# Substitutions in an antibody Fv against a bacterial heavy metal transport/detoxification protein

The target is a bacterial heavy metal transport/detoxification protein, or one domain of it.

Target sequence: METTTLNIPNITCGHCVMTISRELGEIEGVARVQGDPEAKTITVDWAPPATLDGIRAVLKEINYPAA

Starting Fv, with heavy (HC) and light (LC) chains each numbered sequentially: VH: QVQLPESGPRLVKPSETLSLTCSVSGESISKIYTRWTWIRQHPGKGLEWIGNIKSRGRTLYSPSLKTRLTISIDTSKNQFYLRLNSATAADTAVYYCARWQHEPGDSGNEIEETEVWGQGTTVTVSS VL: DIVMTQSPLSLPVTPGEPASISCRSSQSLVVNNGYVFLDWYLQKPGQSPQLLIYLNSYRYSGVPDRFSGSGSGTYFTLKISRVEAEDVGVYYCMQSIRGARTFGQGTKVEIK

Every effect described here is computed from a predicted structure, and nothing is measured.

1. Q: HC Lys54 forms a salt bridge with target Glu23, HC Arg58 with Glu23 and Glu61, and LC Arg101 with Glu26. Would you expect HC K54P, HC R58K and LC R101E to destabilise the complex?
A: Yes, it is likely destabilised severely, and the starting design remains the reference. No reliable pose emerges, but losing positive charge beside an acidic patch is a plausible cause.

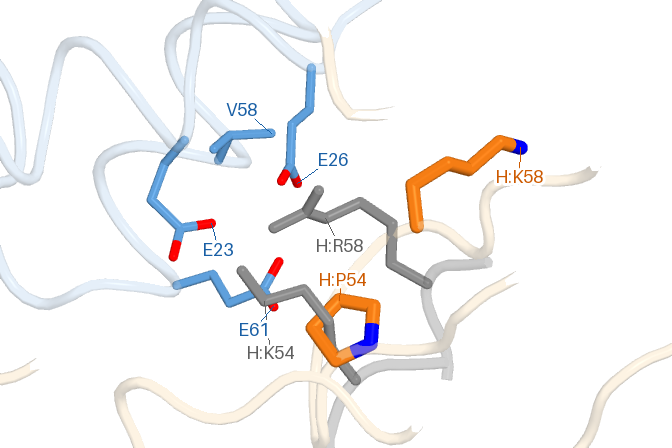
HC R58K and K54P on the earlier pose near target Glu23, Glu26 and Glu61, with old side chains gray, new ones orange and target residues blue. Dashes in these pictures mark polar contacts in a single prediction; a bond that most other predictions lack is treated as absent in the text.

2. Q: HC Gly105 has no steady contact, HC Glu110 grazes target His15, and HC Glu113 pairs with Arg22. How would binding shift with HC G105Y, E110N and E113Y?
A: It would probably not shift, so the reference stays. Of the three, only HC Tyr113 reaches the target, and its hydrogen bond to Arg22 may compensate for the salt bridge.

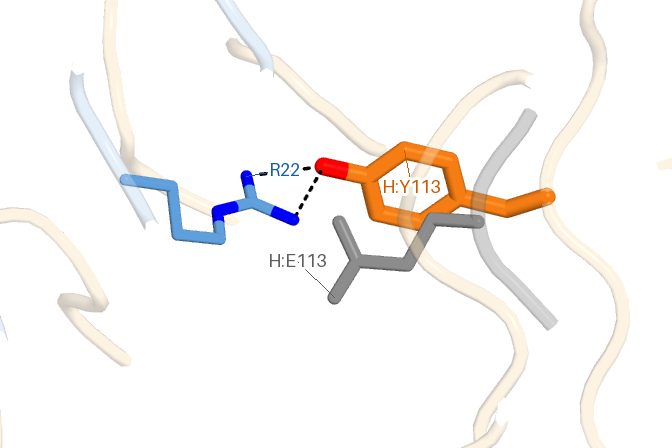
HC E113Y beside target Arg22.

3. Q: HC Arg35 lies against target Arg22 and pairs with Glu23 and Glu26, HC Arg56 rests on Glu61, and LC Val31 has no steady partner. Would HC R35A, HC R56S and LC V31F give a stronger or weaker binder?
A: Stronger, by prediction, and this becomes the reference. HC Ala35 loses contact, HC Ser56 hydrogen-bonds to target Glu61, and LC Phe31 packs against Ser21 and Val33. HC Tyr33 also reaches target Tyr64. Together these gains seem to outweigh the lost salt bridges.

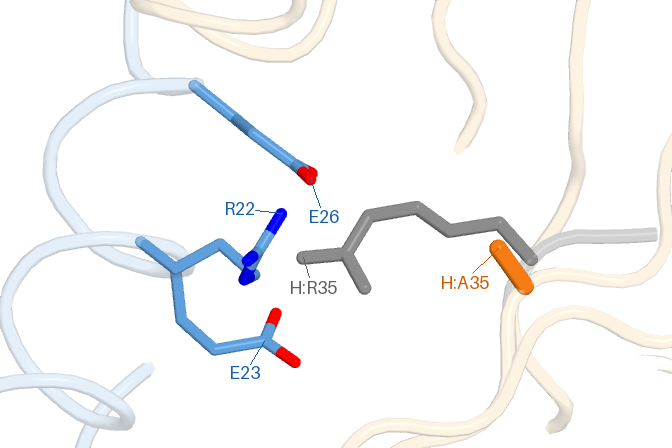
HC R35A with target Arg22, Glu23 and Glu26.

4. Q: HC Asp106 makes no lasting contact, and LC Asn33 brushes target Val17. Do HC D106E and LC N33Q bring stronger binding?
A: No; predicted binding matches the reference, which stays. HC Glu106 remains unengaged and LC Gln33 only skims target Gln34 and Gly35, as befits conservative changes at the rim.

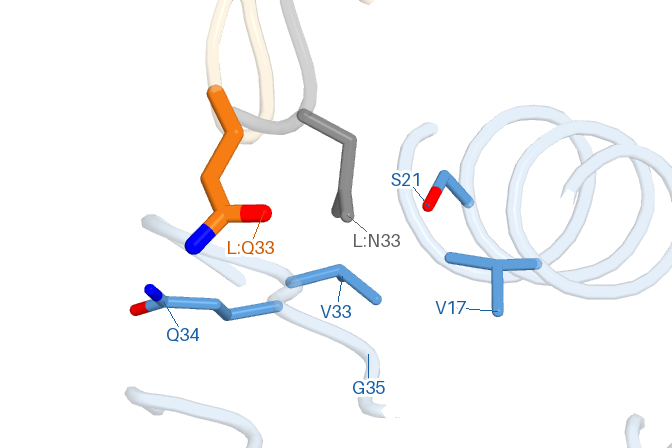
LC N33Q near target Val17, Gln34 and Gly35.

5. Q: LC Tyr35 rests on target Met18, and LC Arg98 hydrogen-bonds to the backbone of Val30 and Ala31. Would LC Y35R and R98G make the binder better?
A: Probably not; it looks worse and is set aside. LC Arg35 still meets Met18, but LC Gly98 holds nothing. The lost backbone bonds may be the cost, as may the missing aromatic ring.

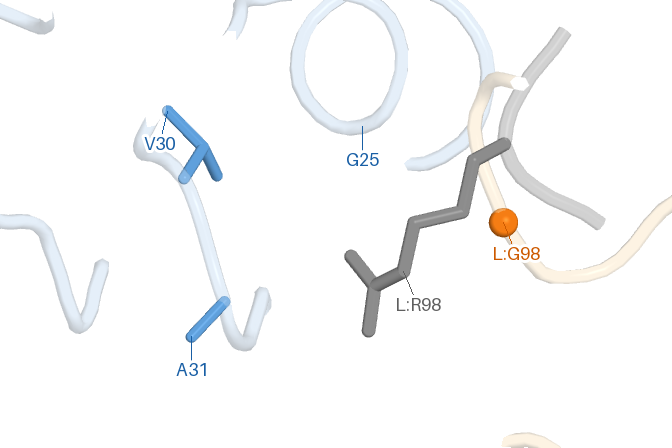
LC R98G with target Gly25, Val30 and Ala31.

6. Q: HC Asn109 grazes target His15, and LC Gly99 grazes Glu26. How does binding shift, if at all, with HC N109I and LC G99L?
A: Predicted binding shifts sharply downward, and the reference stays. HC Ile109 brushes target Cys13, while LC Leu99 presses on Glu23 and Glu26. HC Arg58 loses its bridge to Glu26 and HC Tyr33 its bond to Ile62, suggesting that hydrophobic bulk here disturbs neighbouring contacts.

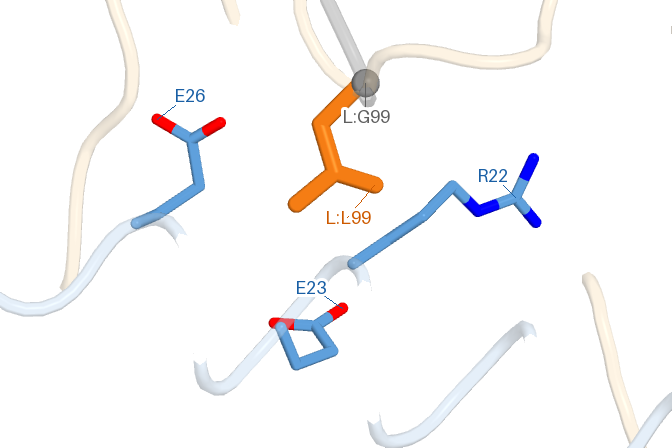
LC G99L near target Arg22, Glu23 and Glu26, with the old binder overlaid on the new pose.

7. Q: HC Tyr33 sits against target Thr19, Ile62 and Tyr64 and hydrogen-bonds to Ile62's backbone. The HC Gly105 backbone bonds to target His15, and LC Leu55 touches Met18. Would you expect HC Y33F, HC G105D and LC L55Y to destabilise the complex?
A: Yes, it is likely destabilised, so none is kept. Both hydrogen bonds vanish, and a new one from LC Tyr55 to target Arg22 apparently cannot make up for them.

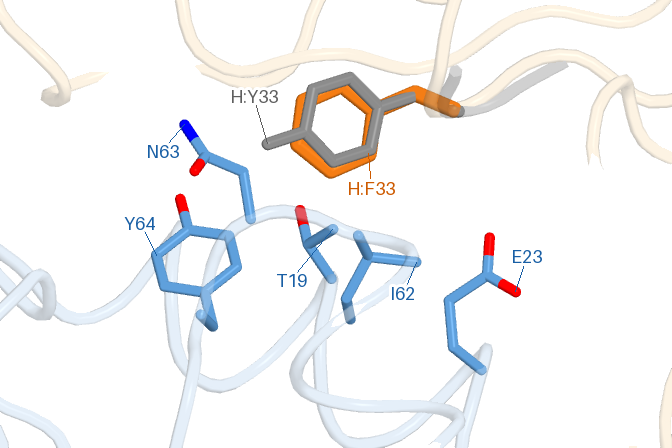
HC Y33F among target Thr19, Ile62 and Tyr64.

8. Q: HC Gly105 bonds to target His15, and LC Phe31 covers Ser21 and Val33. How would binding shift with HC G105W and LC F31P?
A: It would probably not shift, and the reference stays. Neither new residue makes steady contact. LC Arg101 gains a salt bridge to target Glu26, but the contacts do not clearly explain this tolerance.

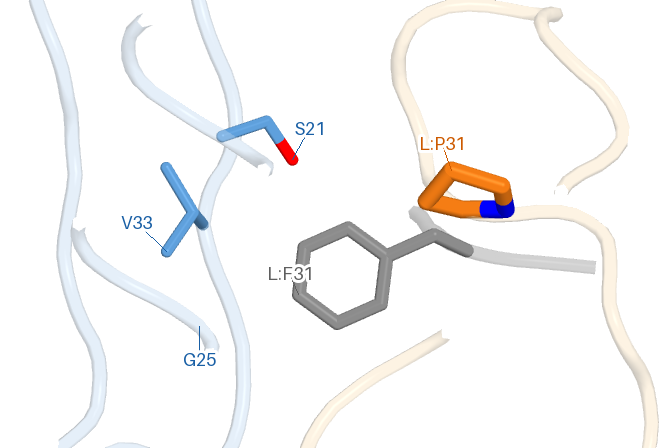
LC F31P with target Ser21, Gly25 and Val33.

9. Q: HC His102 and LC Phe37 both lie against target Arg22. With HC H102D and LC F37Y, would you call the binder stronger or weaker?
A: Weaker, as modelled, so both are dropped. The pose moves, with LC Tyr37 bonding to target His15 and touching Met18. HC Asp102 lands near target Glu23, where repulsion may contribute.

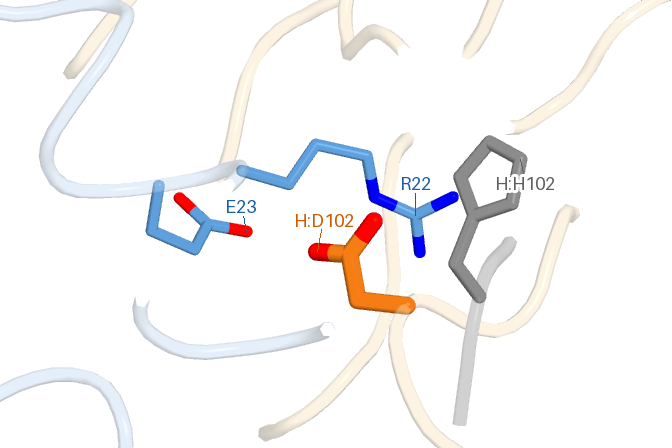
HC H102D beside target Arg22 and Glu23.

10. Q: HC Arg58 forms salt bridges with target Glu23, Glu26 and Glu61 and touches Val58, while LC Phe31 meets Ser21 and Val33. Do HC R58I and LC F31M bring stronger binding?
A: No, predicted binding weakens greatly, and the reference stays. HC Ile58 only brushes target Glu26 and Val58, and LC Met31 lies on Val17 and Met18. Since step 8 tolerates losing LC Phe31, the missing arginine is the likelier cause.

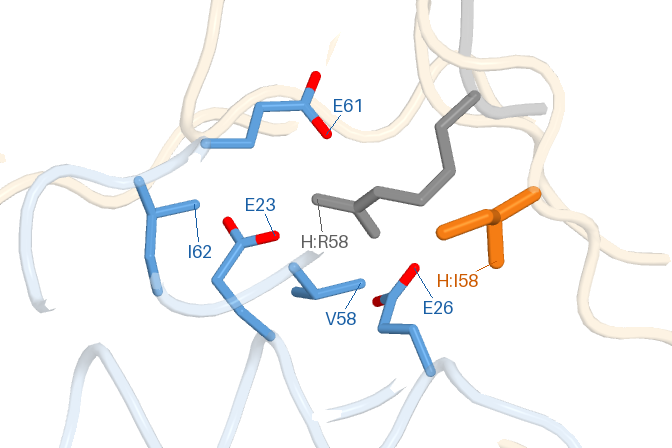
HC R58I with target Glu23, Glu26, Val58 and Glu61.

11. Q: HC Arg58 engages those same glutamates, HC Asn109 skims target His15, and LC Tyr35 rests on Met18. Would HC R58L, HC N109H and LC Y35V make the binder better?
A: Probably not; it looks far worse and is discarded. There is no dependable pose to inspect, though leucine's inability to form salt bridges offers a likely reason.

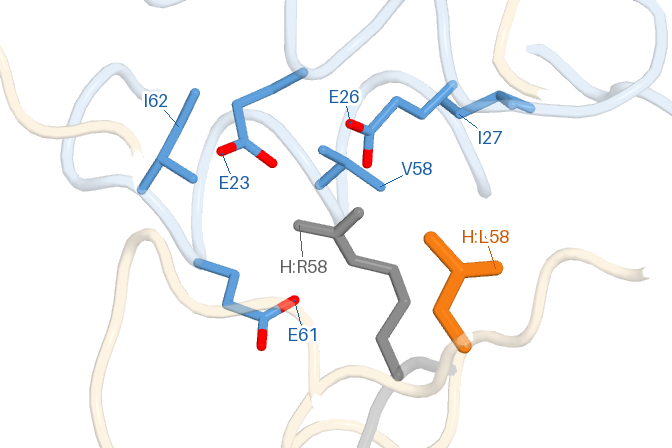
HC R58L near target Glu23, Glu26 and Glu61.

12. Q: HC Gly105 bonds through its backbone to target His15, and LC Asn32 lies against Gln34. Can you tell how binding shifts, if at all, with HC G105S and LC N32G?
A: Predicted binding shifts upward, making this the reference. HC Ser105 only grazes target Cys13 and His15, but the LC Gly32 backbone hydrogen-bonds to Gln34, and LC Phe31 spreads onto Gly25, Ala31 and Arg32. Glycine may let the LC loop settle against the target's strand, although neither substitution is tested alone.

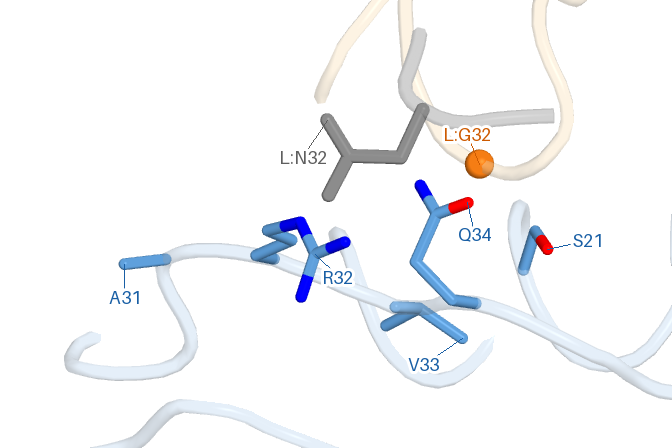
LC N32G alongside target Arg32, Val33 and Gln34.

13. Q: HC Ala35 has no steady partner, while LC Tyr35 covers target Val17, Met18 and Ser21 and bonds to Met18's backbone. Would you expect HC A35R and LC Y35F to destabilise the complex?
A: No, stability likely stays the same, as does the reference. LC Phe35 keeps the packing without the bond. HC Arg35 regains target Arg22, Glu23 and Glu26 while HC Arg58 loses Glu26, so gains and losses may cancel.

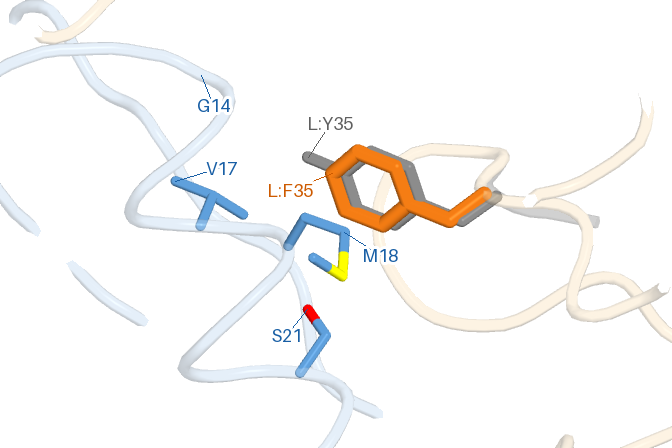
LC Y35F with target Val17, Met18 and Ser21.

14. Q: HC Ser105 grazes target Cys13 and His15, LC Phe37 rests on Arg22, and LC Gly99 skims Glu26. How would binding shift with HC S105L, LC F37V and LC G99K?
A: It would likely weaken greatly, so none is kept. All three new residues make only glancing contacts, and LC Gly32 loses its bond to target Gln34. Removing the ring beside Arg22 and crowding LC position 99 are both plausible causes.

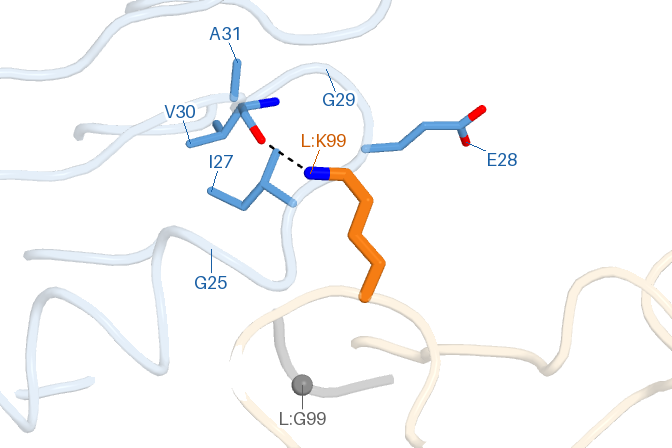
LC G99K near target Gly25, Ile27, Glu28 and Gly29, with the old binder overlaid on the new pose.

15. Q: HC Lys54 and Arg58 both pair with target Glu23 and Glu26, and the arginine also with Glu61. Would HC K54H and R58H give a stronger or weaker binder?
A: Much weaker, by prediction, and the reference stays. The pose is uncertain, but histidine, shorter and mostly uncharged at neutral pH, probably cannot sustain those salt bridges.

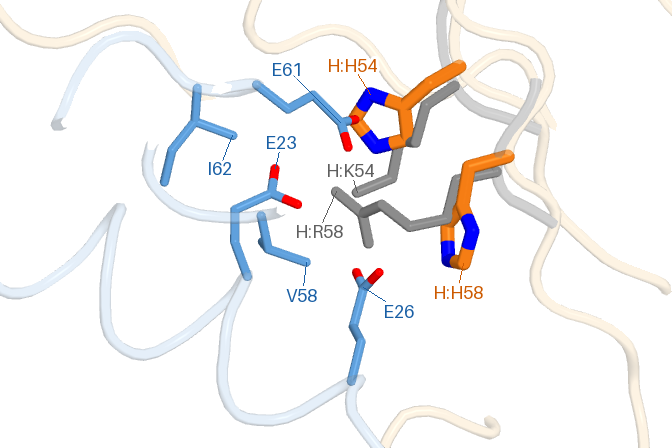
HC R58H and K54H on the earlier pose near target Glu23, Glu26 and Glu61.

16. Q: HC Lys54 pairs with target Glu23 and Glu26, while LC Leu55 and Ser96 brush target Arg22. Do HC K54T, LC L55V and LC S96V bring stronger binding?
A: No, modelled binding weakens, and the reference stays. HC Thr54 hydrogen-bonds to target Glu61, LC Val55 meets Met18, and LC Val96 loses contact. The missing salt bridges may be responsible, along with HC Tyr33 trading several contacts for target Asn63.

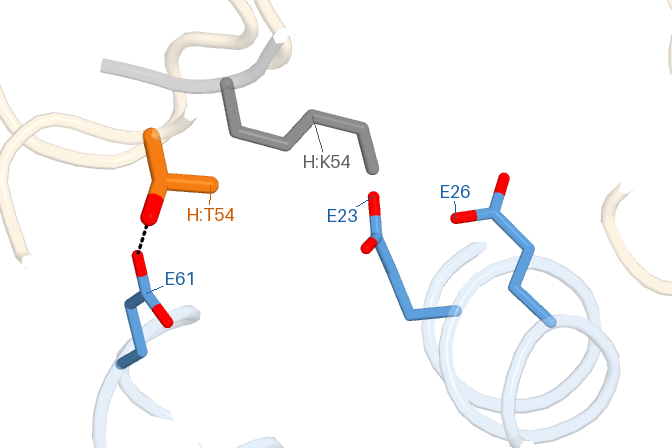
HC K54T with target Glu23, Glu26 and Glu61.

The best design is the reference from step 12, carrying HC R35A, R56S and G105S with LC V31F and N32G. It is predicted to bind far better than the start, through a confidently modelled interface.

Final sequence: VH: QVQLPESGPRLVKPSETLSLTCSVSGESISKIYTAWTWIRQHPGKGLEWIGNIKSSGRTLYSPSLKTRLTISIDTSKNQFYLRLNSATAADTAVYYCARWQHEPSDSGNEIEETEVWGQGTTVTVSS VL: DIVMTQSPLSLPVTPGEPASISCRSSQSLVFGNGYVFLDWYLQKPGQSPQLLIYLNSYRYSGVPDRFSGSGSGTYFTLKISRVEAEDVGVYYCMQSIRGARTFGQGTKVEIK

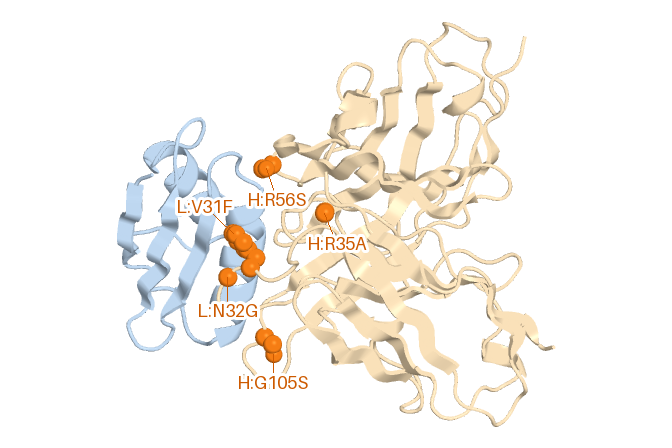
The final complex, with the target pale blue, the binder pale orange and side chains that differ from the start as orange spheres.

Above all, the predictions favor long, positive side chains facing target Glu23, Glu26 and Glu61, supplied by HC Lys54 and Arg58. Every variant replacing HC Arg58 fares far worse, though each carries other substitutions too. They also favor aromatic residues along the target's helices: HC Tyr33, with its hydroxyl, at Ile62; LC Phe37 and HC His102 at Arg22; and tyrosine or phenylalanine at LC position 35 over Met18.

Near the target's strand, the favored design reaches the backbone with LC Arg98 and places a flexible LC Gly32 by Gln34. LC Phe31 adds packing but appears replaceable, and a small polar HC Ser56 suits target Glu61. The predictions argue against removing positive charge at HC positions 54 and 58, placing acidic side chains near the target's glutamates, and adding bulk at LC Gly99.